Mutating an antibody Fv against an ArsR family transcriptional regulator

Target, a bacterial ArsR family transcriptional regulator: MKLLFHPKRNEIELSSVLQALSDPIRLNIVAEIQLNGEKPCSYFEVPIAKSTMSHHLRTLREAGVVFVRRQGTQRFISIRTKDLEDKFPGLLHSILNAFEVSSKK

Starting Fv, numbered sequentially along each chain: VH: EVQLVESGGGLVQPGGSLRLSCAASGFSIDLNSIHWVRQAPGKGLEWVASIDPFDGDTSYADSVKGRFTISADTSKNTAYLQMNSLRAEDTAVYYCARLNYIPIPGGRPDDSTYWGQGTLVTVSS VL: DIQMTQSPSSLSASVGDRVTITCRASQSIDDKNFAWYQQKPGKAPKLLIYSASTLQSGVPSRFSGSRSGTDFTLTISSLQPEDFATYYCQQFSDDLRVTFGQGTKVELK

Every structure and binding outcome here was computed, and none was measured.

1. The first variant combined VH N32H, VH F54Q and VL F92E. VH Asn32 had hydrogen-bonded to target Glu45, VH Phe54 had lain against target Ser54, Leu57 and Arg75, and VL Phe92 had covered target Gly72 and Thr73. Of the two, the starting design and the variant, the better predicted binder was the variant, which became the parent sequence. VH His32 kept the Glu45 bond and added packing against target Ser42, while VH Gln54 touched only Arg75. VL Glu92 retained its packing and hydrogen-bonded to Thr73. That polar pairing may have helped, but no single mutation could be credited.

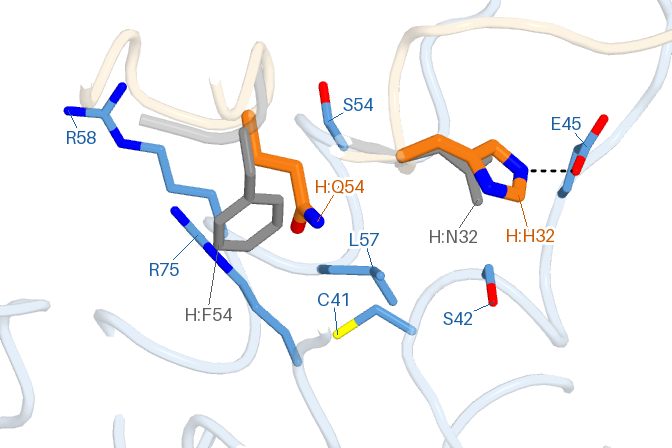
VH F54Q and N32H near target Ser42, Glu45, Ser54, Leu57 and Arg75, with old side chains gray, new ones orange and target residues blue. Each close-up shows one of several predicted models, with close polar atoms joined by dashes; the text goes by what most predictions agree on, which may be fewer bonds.

2. VH S28K replaced a CDR-H1 serine whose backbone hydrogen-bonded to target Glu45. With this mutation, predicted binding was essentially unchanged, and the parent sequence stayed. The lysine kept the backbone bond and leaned against Glu45 without forming a salt bridge, while VH Leu31 and Gln54 lost some packing. A nearby opposite charge was apparently not enough to help.

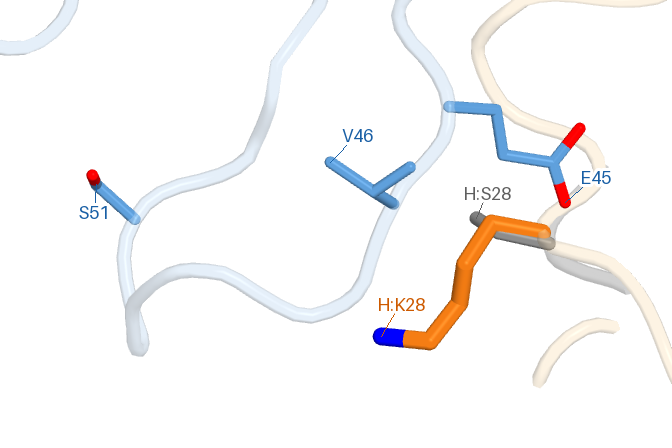
VH S28K with target Glu45, Val46 and Ser51.

3. VL D94F changed a CDR-L3 aspartate that rested against target Arg70 and hydrogen-bonded to the Gly72 backbone. The variant lost a great deal of predicted affinity and was dropped. No reliable complex emerged, so its contacts could not be read. Plausibly, a bulky ring with no hydrogen-bonding group fitted poorly beside the arginine and the loop backbone.

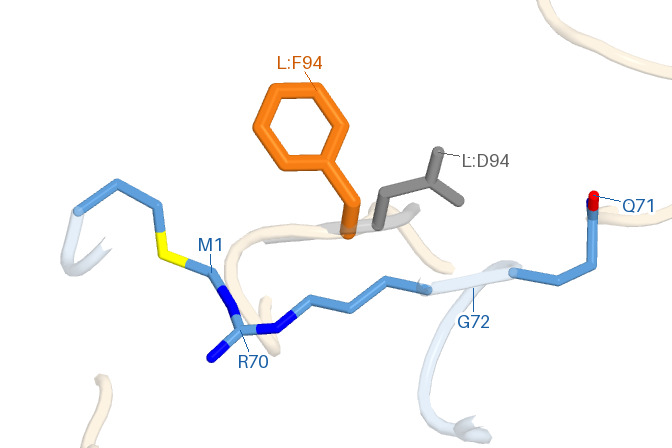
VL D94F with target Met1, Arg70, Gln71 and Gly72.

4. VL V98F enlarged a CDR-L3 valine that only grazed target Thr73. The prediction was a worse binder, and the valine stayed. The phenylalanine did pack against Thr73, so extra contact was no guarantee of improvement. The ring may have crowded the space that received the threonine.

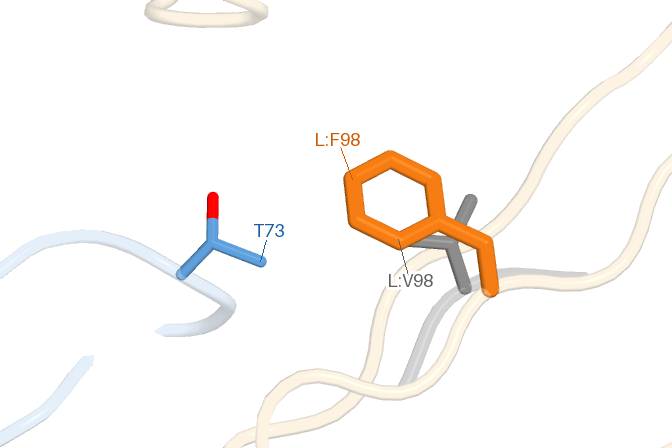
VL V98F with target Thr73.

5. VH G26A, H35M and D52E came together. In VH, Gly26 had no persistent target contact, His35 lay against target Thr73, and Asp52 formed a salt bridge with target Arg75. All told, the variant was predicted to bind more weakly and was set aside. The longer VH Glu52 bridged to target Arg70 as well as Arg75, but neither VH Ala26 nor Met35 held a contact. VH Ile102 and Ile104 also lost interactions with target Gln71, Gln74 and Pro40. These losses perhaps outweighed the added salt bridge, though the mutation responsible was not isolated.

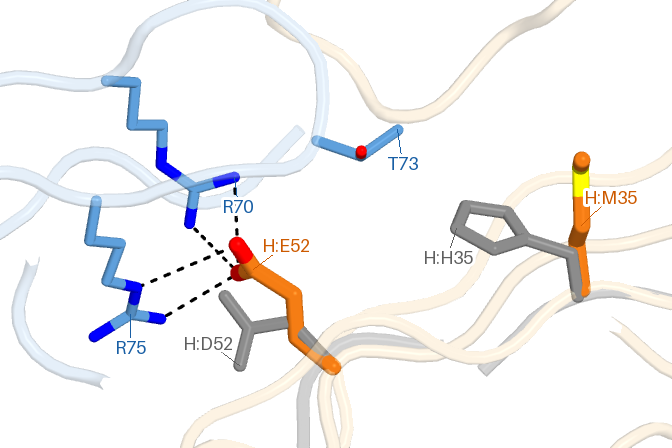
VH D52E and H35M with target Arg70, Thr73 and Arg75.

6. VL S93R lengthened a CDR-L3 serine that just brushed target Gly72 and Thr73. The model suggested that this variant bound more strongly, and it became the parent sequence. The arginine made the same marginal contacts, so these did not explain the gain. An effect on the conformation of this acidic loop was one possibility.

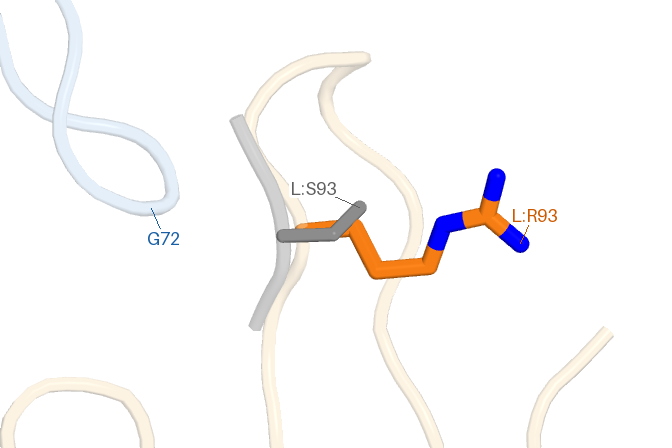
VL S93R with target Gly72.

7. This variant carried VH Y101F, VH I102F and VL D94S. VH Tyr101 and Ile102 made backbone hydrogen bonds to target Gln74, and the isoleucine also packed against Gln71, Gln74 and Phe76. VL Asp94 touched target Arg70 and Gln71 and bonded to the Gly72 backbone. Between variant and parent sequence, the better predicted binder was the parent, which was retained. The VH backbone bonds survived, but VH Phe102 no longer packed against Gln74. VL Ser94 traded the Gly72 bond for a backbone bond to Arg70. Losing the aspartate may have mattered, as with D94F, but the VH mutations could equally have contributed.

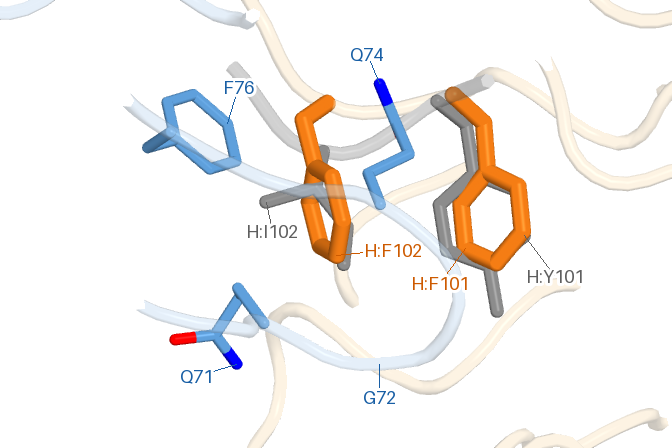
VH I102F and Y101F with target Gln71, Gly72, Gln74 and Phe76.

8. VH N100G removed a CDR-H3 side chain that lay against target Gln74. With the mutation applied, the modelled interaction weakened, so it was not kept. The glycine scarcely reached the target, and neighbouring VH Tyr101 lost its backbone bond to Gln74. New contacts, including VH Arg108 with target Tyr43, did not compensate. A side chain here probably helped to hold the loop against the target strand.

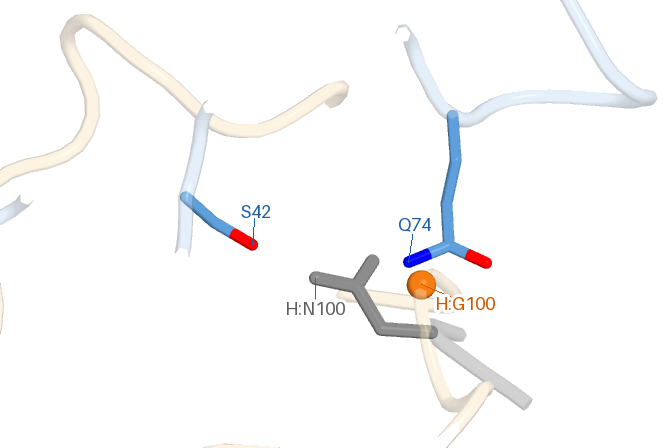
VH N100G with target Ser42 and Gln74.

9. VL E92H replaced the glutamate that packed against target Gly72 and Thr73 and hydrogen-bonded to the threonine. The variant suffered a large loss of predicted affinity and was discarded. Histidine preserved the packing but not the hydrogen bond, and VL Leu96 lost touch with Thr73. VH Leu31 also lost contact with target Phe44 and Leu57. Filling the space was seemingly insufficient, and the carboxylate itself appeared to matter.

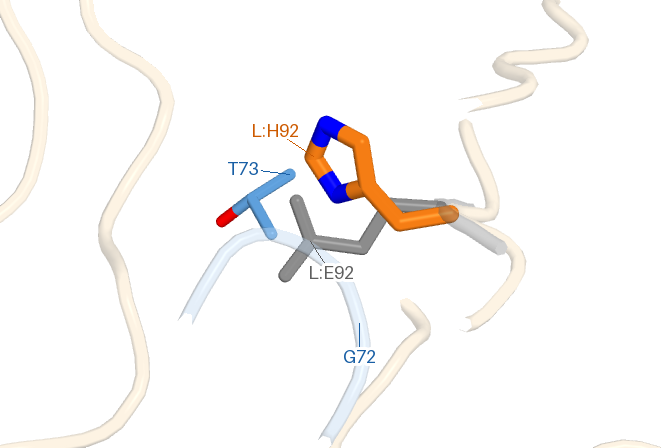
VL E92H with target Gly72 and Thr73.

10. VH S28W and S33R were combined with VL E92T. VH Ser28 skimmed target Glu45 and Val46, while VH Ser33 and VL Glu92 both packed against and hydrogen-bonded to target Thr73. The predicted result was a far worse binder, leaving the parent sequence in place. The variant could not be positioned with confidence. Changing residues on either side of Thr73 likely disrupted its fit, although the tryptophan could not be cleared of blame.

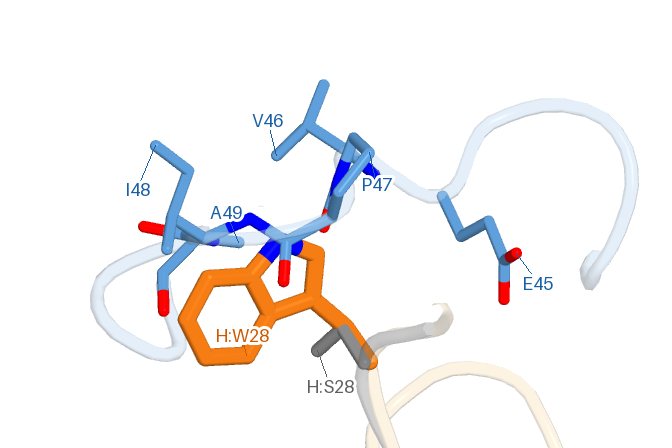
VH S28W with target Glu45, Val46, Pro47, Ile48 and Ala49, the variant laid onto the parent's pose.

11. VL D95Y altered a CDR-L3 aspartate in contact with target Met1. Overall, the variant was computed to bind much more weakly and was not carried forward. It gave no dependable binding pose. The modest original contact hardly explained so large an effect, but the ring may have distorted the loop or removed a useful charge near the target's basic residues.

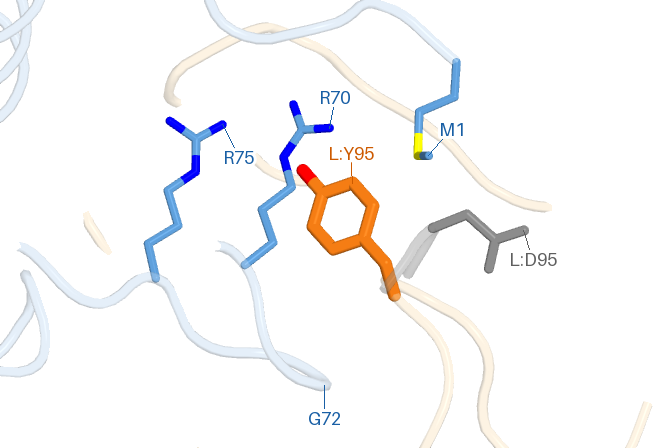
VL D95Y with target Met1, Arg70, Gly72 and Arg75.

12. VL K32R exchanged a CDR-L1 lysine that rested on target Gln71. This variant was expected to bind less strongly, and the lysine was retained. The arginine hydrogen-bonded to Gln71, but VL Asp30 lost its own bond to that residue. The new guanidinium also came close to target Arg69, so charge repulsion was a likely cost.

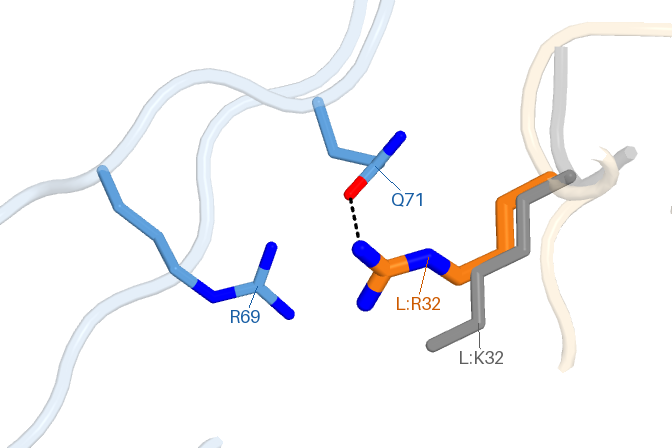
VL K32R with target Arg69 and Gln71.

13. VH N100D put a carboxylate in place of the amide lying against target Gln74. Of the pair, the variant was the better predicted binder, and it became the parent sequence. The aspartate packed against Gln74 as before, and VH Asp30 lost a bond to the target Met53 backbone, so the contacts did not account for the gain. Unlike glycine, aspartate kept the asparagine's shape, and its charge may have suited the loop or the generally basic target surface.

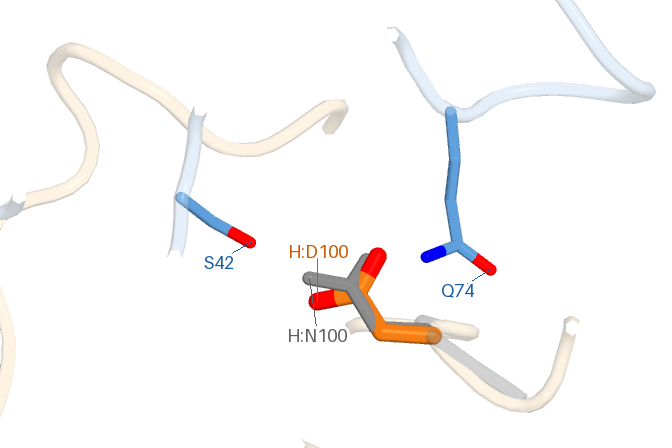
VH N100D with target Ser42 and Gln74.

14. VH P103G replaced a CDR-H3 proline that had only slight contact with target Phe76. With this substitution, predicted binding weakened, and the proline stayed. Glycine grazed Phe76 too, but further along the loop VH Pro105 lost target Glu38 and VH Asp110 lost target Pro40. The proline probably served by stiffening the loop.

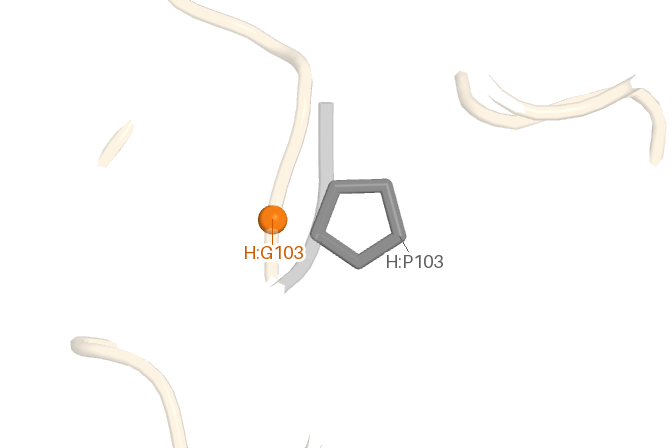
VH P103G, with no target residue close enough to be drawn.

15. VH G106E added a side chain at a CDR-H3 position with no lasting target contact. The variant lost predicted affinity and was passed over. The glutamate came just within reach of target Asn36 and Lys39 without forming a salt bridge, and the contacts of VH Pro105 and Asp110 again disappeared. The loop may have needed a backbone conformation that glycine adopted more easily.

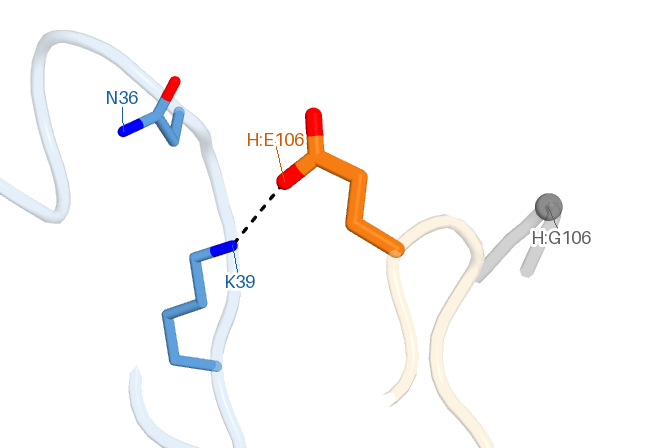
VH G106E with target Asn36 and Lys39, the parent laid onto the variant's pose.

16. VH D110G removed a CDR-H3 aspartate side chain that packed against target Pro40. The calculation gave a worse binder, so the parent sequence stood. Glycine made no consistent contact, and a regained backbone bond from VH Ser28 to target Glu45 did not make up for it. Lost packing and a looser loop were both plausible causes.

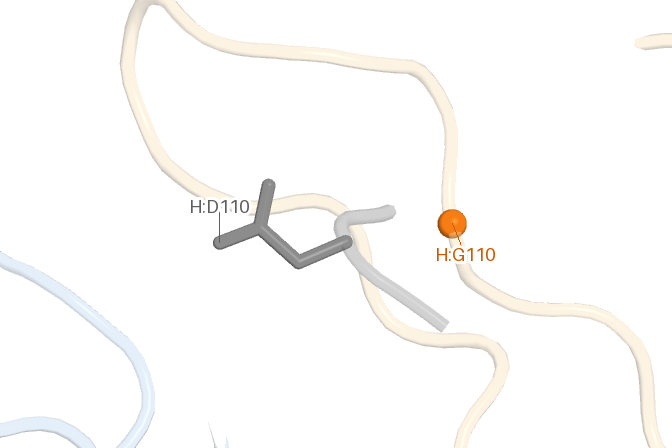
VH D110G, with the parent laid onto the variant's pose and no target residue close enough to be drawn.

The best design was variant 13, carrying VH N32H, F54Q and N100D with VL F92E and S93R. It had a confidently modelled interface and was predicted to bind far better than the starting Fv.

Final sequence: VH: EVQLVESGGGLVQPGGSLRLSCAASGFSIDLHSIHWVRQAPGKGLEWVASIDPQDGDTSYADSVKGRFTISADTSKNTAYLQMNSLRAEDTAVYYCARLDYIPIPGGRPDDSTYWGQGTLVTVSS VL: DIQMTQSPSSLSASVGDRVTITCRASQSIDDKNFAWYQQKPGKAPKLLIYSASTLQSGVPSRFSGSRSGTDFTLTISSLQPEDFATYYCQQERDDLRVTFGQGTKVELK

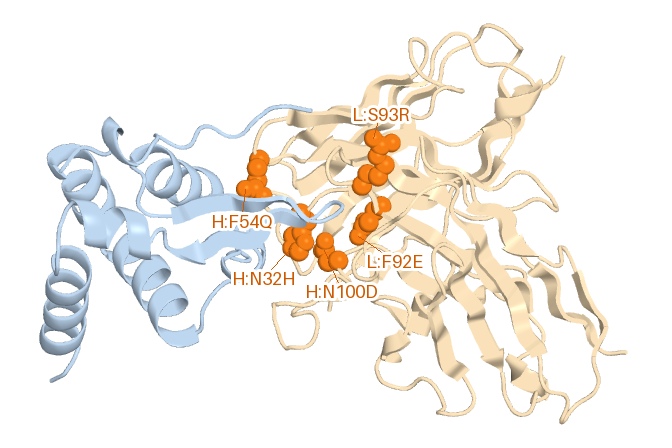
The whole final complex, with the target pale blue, the binder pale orange and side chains that differ from the start as orange spheres.

The predictions favored a close, polar fit around the target's strand and turn from Arg70 to Phe76. Target Thr73 was best served by glutamate at VL 92, with serine at VH 33 and histidine at VH 35 alongside. Aspartates at VL 94 and 95 and arginine at VL 93 completed the preferred CDR-L3. Target Gln74 was held by aspartate at VH 100 and the backbone of VH 101 and 102, with VH Ile102 reaching target Phe76. Aspartates at VH 52, 55 and 57 paired with target Arg70 and Arg75, while VH Leu31 and His32 covered the region around target Ser42 and Glu45, although most of these positions were never varied alone.

The predictions argued against aromatic rings at VL 92, 94, 95 and 98, and against arginine at VL 32, close to target Arg69. They also favored leaving VH Pro103, Gly106 and Asp110 intact, probably to preserve the shape of CDR-H3, and choosing side chains that kept the existing hydrogen bonds over ones that merely added contact.